Fitting a small binder to a MarR family regulator

How does a binder grip a surface where long, positively charged side chains surround small nonpolar patches? Charges and polar groups give up water when they are buried, so a partner has to offer them something in return. That is the problem posed by this target, a DNA-binding MarR family transcriptional regulator from Alphaproteobacteria.

Target sequence: MMIDGYVSATGVGDVDAVAQALSMMREASQLERLLDAYFNSHSLSQLKFHILIVIDREPDTDSLRQSEINQRLDISKPVLHRTVASLLKDGLLVRRDDPEDSRAHRLALTDASKTVLASILPGYFETISDFMEKQP

Starting binder, 86 residues: SPFIAGAGVDPEALVDDLLIWLNSDKPELLDKIRRKHGLTKAQFKDFMNLMGDVADDYFPDHVGPFTDAELAKIKKAALARLKAAQ

Predicted complex (target, then binder):
Amino acid sequence: MMIDGYVSATGVGDVDAVAQALSMMREASQLERLLDAYFNSHSLSQLKFHILIVIDREPDTDSLRQSEINQRLDISKPVLHRTVASLLKDGLLVRRDDPEDSRAHRLALTDASKTVLASILPGYFETISDFMEKQP
Amino acid sequence: SPFIAGAGVDPEALVDDLLIWLNSDKPELLDKIRRKHGLTKAQFKDFMNLMGDVADDYFPDHVGPFTDAELAKIKKAALARLKAAQ
């Protein structure tokens, strides 16, 4: 893309800032593809992994409402809802009653999902570390 | 942000497809729904946000499959909102 021509013609923007942003997006896309391949090789999706991690990393509770998960992830509510339903069906999440709202449920990890995370996390970190070592 | 009004989309067919998908175990079919109805990714994102807001208004923090009665309520409300956007 000829960033210089567009910035010069419009008088808006900073050529270096635009170029840096596009480079960051390119690098993020490359890493995303590596992580997709990693999760697919383990019969998992990146989104399912992120949902499990968000709950696992919660410091003061072992469960979250779906709305609290949604606040931490940049995905649409129907996609989150369907993915949570899939995780429940697969036994990777379990619902808990919410004592403060009888209409709502909280979501917690199962022993199965904790085992899946323990098996996947080392390779996940290695994939990221290898990618970052190859960056100039 | 553009709604799907005036794009030549059948709102009832679009809502039906999404609600069927919502209870399915086939995440890959979502983009097929978008393409079937001729929506851009931006238009589809707006539609998905509307559907999420409707469902959340009636069934906050609902998990698991929706019942037929719940889907019918969501559909009626979604169609009313889509009609109002035209």

Every structure and every effect on binding described here is computed, not measured. Each step alters the template, meaning the best design so far, and is judged against it.

Problem. Binder Leu30, in helix 3, only grazes target Val79. What does L30M do?

Solution. The modelled interaction gets weaker, and the template stays. Met30 does rest against Val79, but binder Val63 loses touch with target Arg95. A closer local fit may come at a cost elsewhere.

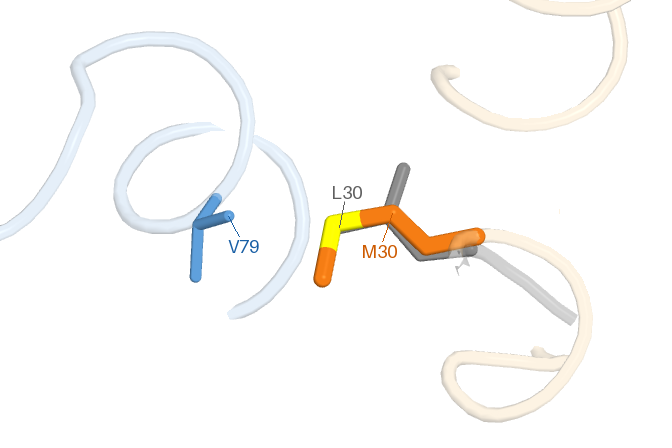
L30M beside target Val79, with the old side chain gray, the new one orange and target residues blue. Each close-up shows one of several predicted models, with close polar atoms joined by dashes; a bond that most other predictions lack is treated as absent in the text.

Problem. Binder Trp21, in helix 2, covers target Pro78, Val79 and Arg82, while Ala55, in helix 4, has no lasting partner. How do W21Y and A55M fare together?

Solution. The pair comes out ahead in the prediction and enters the template. Tyr21 retains Pro78 and Arg82, and Met55 reaches target Lys77, Pro78 and His81, although binder Asp53 loses its salt bridge to Lys77. Methionine plausibly fills space that alanine leaves empty, but neither substitution can take the credit alone.

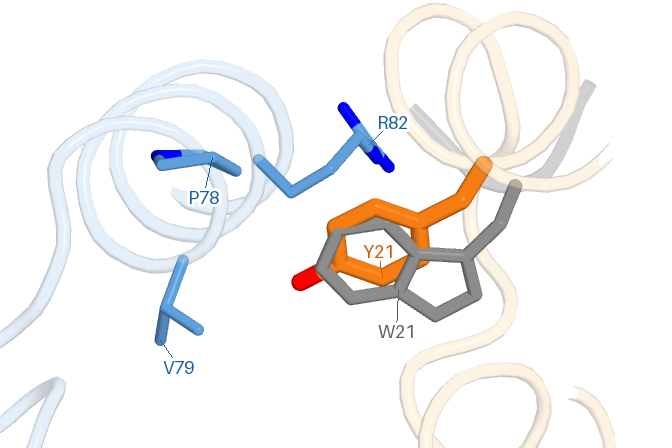
W21Y with target Pro78, Val79 and Arg82.

Problem. In binder helix 4, Met48 lies against target Pro78 and Asp56 forms a salt bridge with target Lys77. What follows from M48P with D56S?

Solution. The combination is predicted to destabilize the complex severely and is dropped. Pro48 hardly reaches Pro78, Ser56 touches Lys77 without pairing charges, and binder Leu22 and Met55 both leave Pro78. Proline lacks the backbone NH that a helix needs, so distortion is a likely contributor.

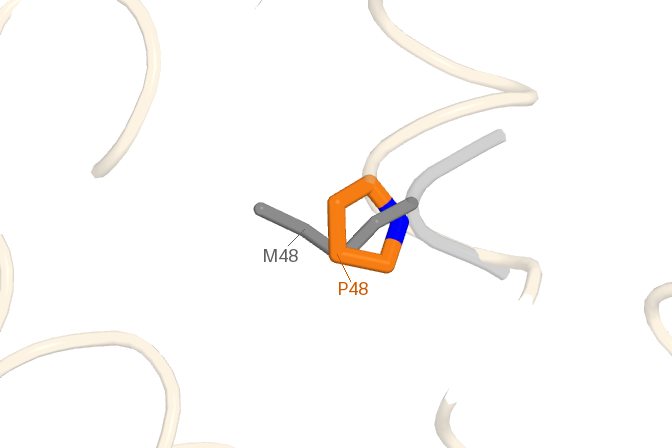
M48P, with the old binder overlaid on the new pose and no target residue near enough to draw.

Problem. Binder Tyr21 touches target Pro78 and Arg82. Binder Asp61, in a loop, pairs with target Arg65, touches Ala104 and hydrogen-bonds to Ser67. What about Y21K with D61F?

Solution. This variant falls far behind in the prediction and is discarded. It has no reliable modelled position on the target, so new contacts cannot be read. Lysine might be repelled by Arg82, and phenylalanine cannot supply aspartate's side-chain hydrogen bonds; either could matter.

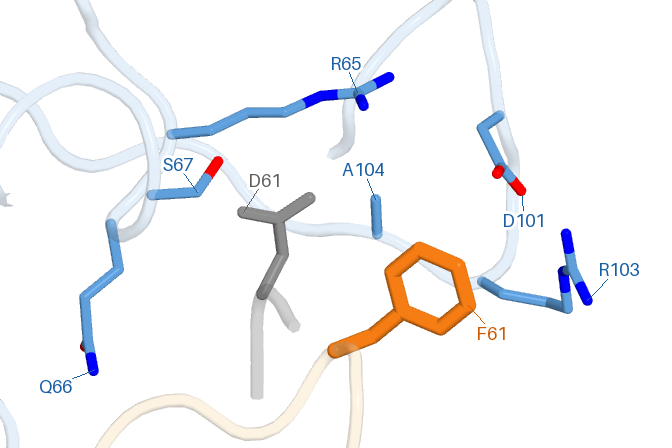
D61F with target Arg65, Gln66, Ser67 and Ala104.

Problem. Binder Val63, in the same loop, nestles against target Arg95, His105 and Leu107. What happens with V63L?

Solution. It is predicted to be tolerated, with no clear gain, so valine stays. Leu63 keeps those partners and adds target Gln66. The patch apparently accepts a larger nonpolar group without rewarding it.

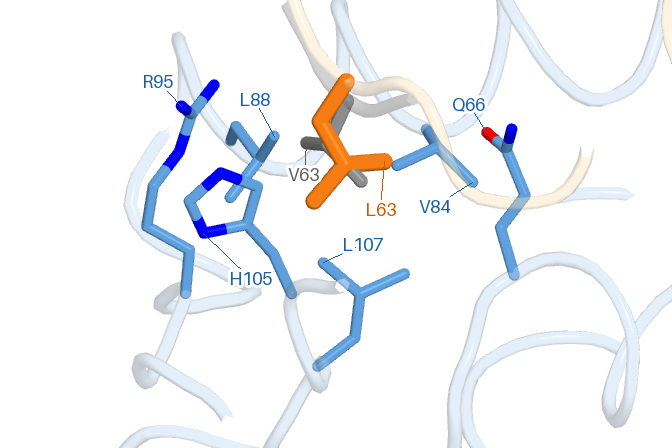
V63L with target Gln66, Arg95, His105 and Leu107.

Problem. Binder Tyr21 sits on target Pro78 and Arg82, and binder Asp56 pairs with target Lys77. Where do Y21L and D56E lead?

Solution. Together they are computed to be unfavorable, and neither is kept. Glu56 preserves the salt bridge, whereas Leu21 holds Arg82 but loses Pro78. The missing aromatic ring is a reasonable suspect, though the effects are not separated.

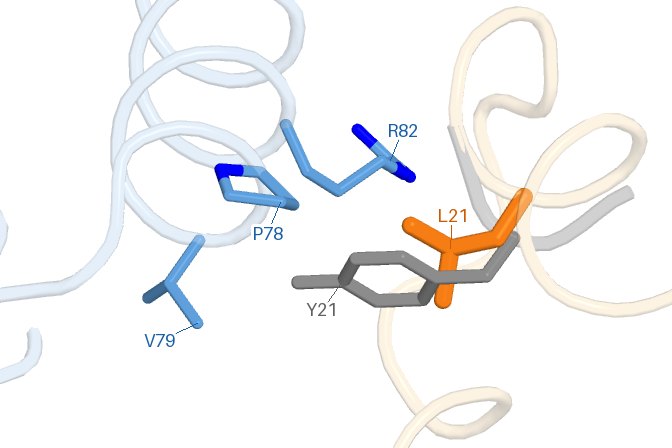
Y21L with target Pro78, Val79 and Arg82.

Problem. Binder Val63 still faces target Arg95, His105 and Leu107. How does V63P compare?

Solution. The modelled interaction gets stronger, and Pro63 joins the template. It keeps those contacts and adds a backbone hydrogen bond to Arg95. Binder Asp61 gains a backbone-to-backbone bond with His105, and binder Asp53 again pairs with target Lys77. Proline probably holds the loop in a shape that suits these target strands while remaining nonpolar.

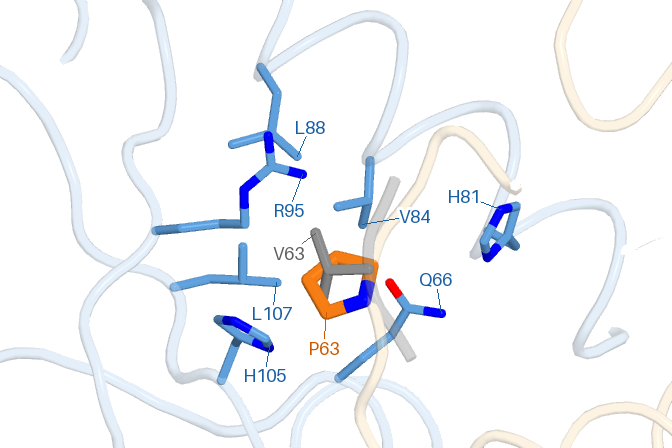
V63P with target Arg95, His105 and Leu107.

Problem. Binder Pro27, in helix 3, leans on target Arg82. What does P27W bring?

Solution. It is predicted to be highly damaging and is rejected. Despite its size, Trp27 only brushes Arg82, and the distant binder loop loses backbone bonds to target Arg95 and His105. The bulky ring may shift how the whole binder sits.

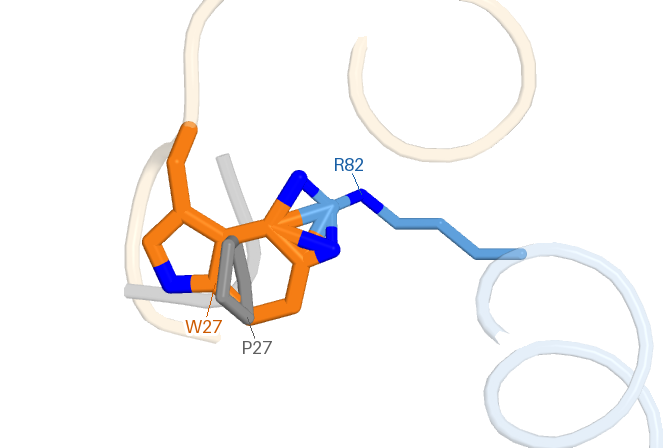
P27W near target Arg82, with the old binder overlaid on the new pose.

Problem. Binder Asp61 now engages target Arg65, Ser67, Ala104 and His105. What is the effect of D61S?

Solution. Serine comes out behind in the prediction, so aspartate remains. Ser61 keeps only the Ala104 contact, losing both the salt bridge and the hydrogen bonds. It seems too short to span this polar site.

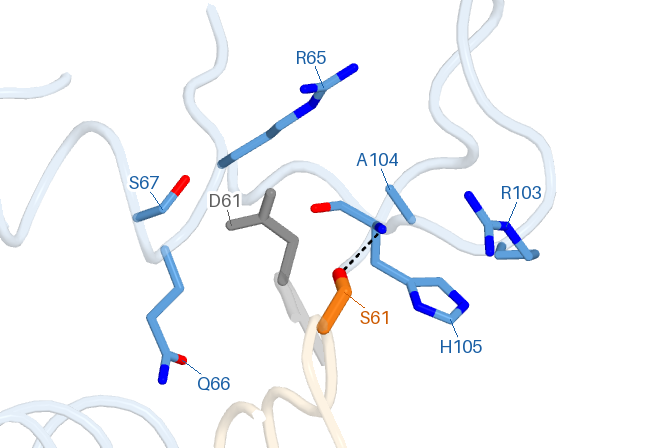
D61S with target Arg65, Ser67, Ala104 and His105.

Problem. Binder Pro63 bonds through its backbone to target Arg95 and lies against Arg95, His105 and Leu107. How does P63E fare?

Solution. The modelled interaction gets much weaker, and proline stays. Glu63 touches target Leu88 and Leu107, forms no salt bridge with Arg95, and loses the backbone bond. A charge among leucines is probably costly, which fits the better showing of valine, leucine and proline here.

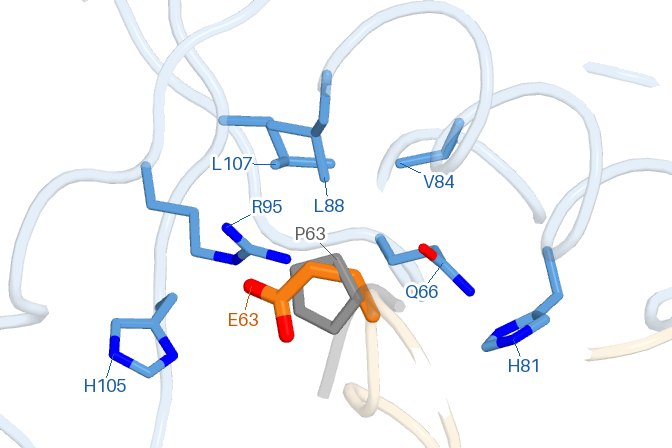
P63E with target Leu88, Arg95, His105 and Leu107.

Problem. Binder Asp56 both touches target Lys77 and pairs with its charge. What does D56Q change?

Solution. The prediction is essentially unchanged, and so is the template. Gln56 still lies along Lys77, although the salt bridges from binder positions 56 and 53 both disappear. These charge pairs appear to add little, perhaps because water competes for them.

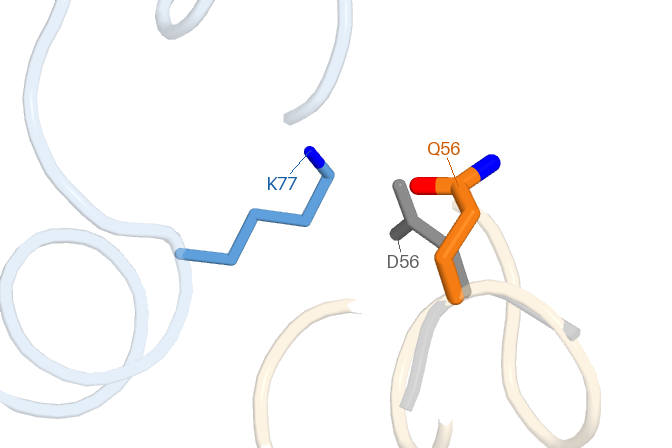
D56Q with target Lys77.

Problem. Binder Asp61 has a salt bridge to target Arg65 and hydrogen bonds to Ser67 and His105. What comes of D61N?

Solution. Asparagine is predicted to be tolerated, without an advantage that would earn it a place. Asn61 loses the salt bridge but keeps the hydrogen bonds and still touches Arg65 and target Ala104. Set beside serine, it suggests that reach and hydrogen bonding matter more here than charge.

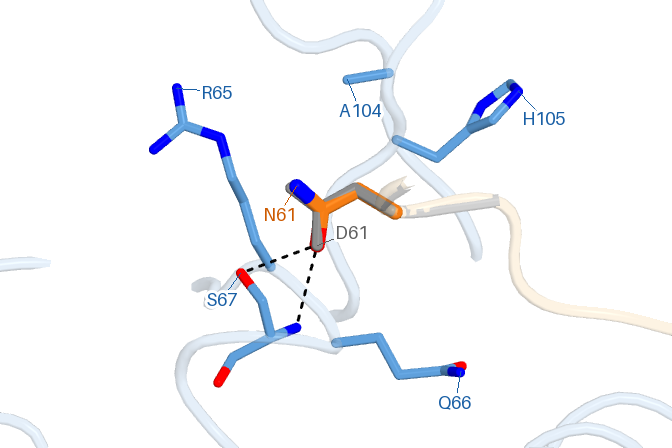
D61N with target Arg65, Ser67, Ala104 and His105.

Problem. Binder Pro65, also in the loop, makes only glancing contact with target Arg95. What does P65Q do?

Solution. It is computed to be unfavorable and is set aside. Gln65 finds no stable partner, and binder Asp53 parts from target Lys77. These contacts explain little; proline may serve mainly to shape the loop.

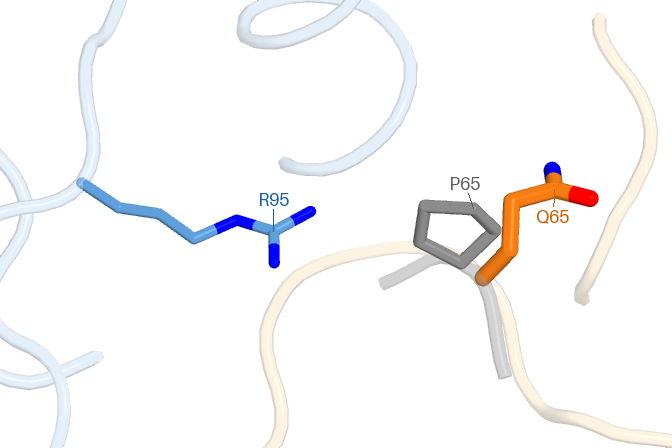
P65Q near target Arg95.

Problem. In the current template, binder Tyr21 meets target Val79 and Arg82, and binder Phe66, in the loop, rests on target His81. How do Y21V and F66W perform?

Solution. The pair is predicted to destabilize the complex greatly and is not retained. No dependable pose emerges. Valine could leave a gap and tryptophan could crowd His81, but the cause remains unresolved.

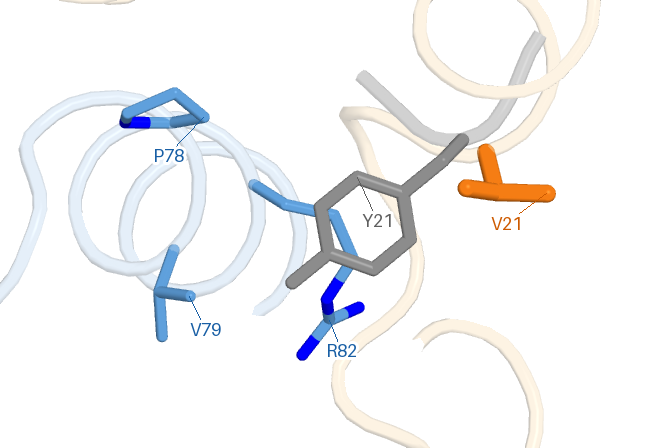
Y21V with target Pro78, Val79 and Arg82, the variant overlaid on the earlier design's pose.

Problem. Binder Pro27 remains against target Arg82. What happens with P27G?

Solution. Glycine comes out behind in the prediction, leaving the template as it is. Gly27 scarcely contacts Arg82, and binder Pro63 loses its backbone bond to target Arg95. Since both a larger and a smaller residue do worse, proline's compact, rigid ring is probably what suits this position.

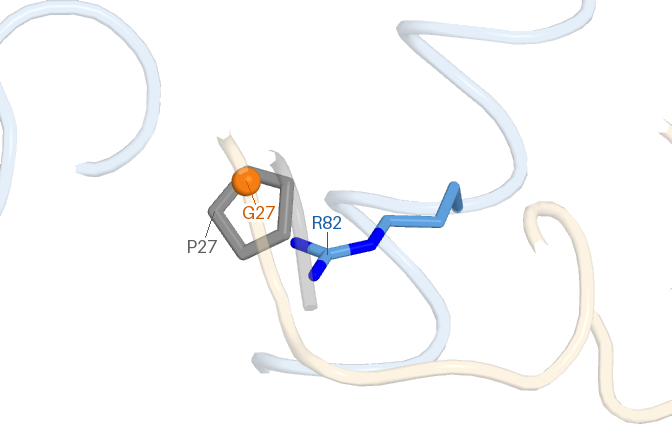
P27G near target Arg82.

Problem. Binder Tyr21 contacts target Val79 and Arg82, and binder Met48 contacts target Pro78. What results from Y21W with M48L?

Solution. The modelled interaction gets far weaker, and both are discarded. Trp21 adds Pro78 and Leu48 adds target Ser76, yet binder Pro63 loses its backbone bond to target Arg95. Branched leucine or bulky tryptophan may displace the binder, but the contacts do not settle why the loss is so large.

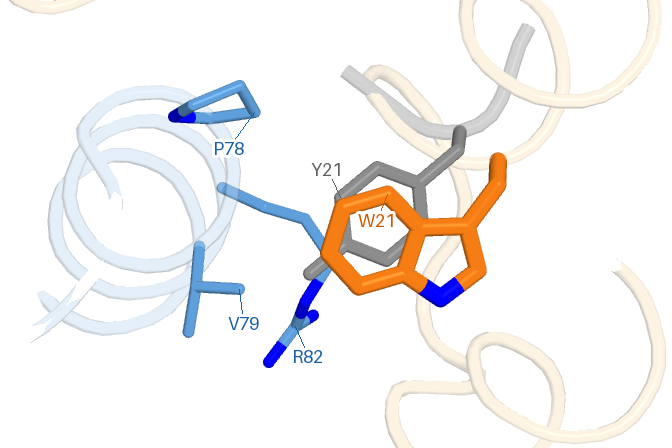
Y21W with target Pro78, Val79 and Arg82.

The best design overall carries W21Y, A55M and V63P. It comes out far ahead of the starting binder in the prediction, with a confidently modelled interface.

Final sequence: SPFIAGAGVDPEALVDDLLIYLNSDKPELLDKIRRKHGLTKAQFKDFMNLMGDVMDDYFPDHPGPFTDAELAKIKKAALARLKAAQ

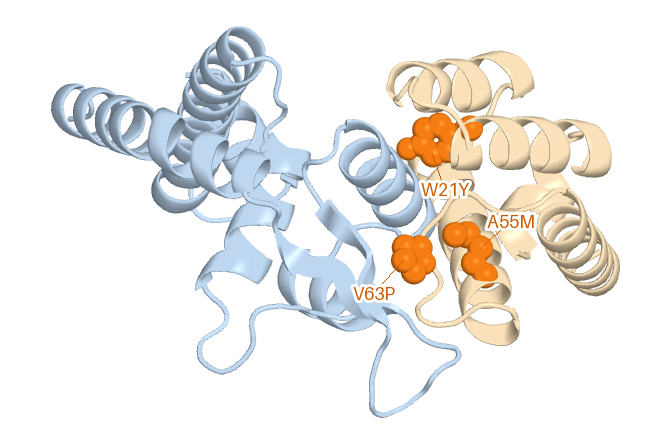
The final complex, with the target pale blue, the binder pale orange and side chains that differ from the start as orange spheres.

So what does this target want? The predictions favor nonpolar cover for the target helix bearing Pro78, Val79, His81 and Arg82, supplied by binder Leu18, Tyr21, Leu22, Met48, Met55 and Phe66, with Pro27 against Arg82. Tyrosine at 21 and methionine at 48 and 55 are the favored choices, though these positions were only ever changed in paired substitutions.

In the binder loop, the predictions favor a nonpolar residue at 63, best of all proline, against target Arg95, His105 and Leu107. They also favor aspartate or asparagine at 61 to hydrogen-bond with target Ser67, and proline at 65. Negative charge at binder positions 56 and 61 appears individually dispensable. They argue against glutamate at 63, a side chain as short as serine at 61, methionine at 30, and giving up the prolines at 27 and 65. Extra contacts alone do not promise stronger predicted binding, especially when the loop's backbone bonds to the target are lost along the way.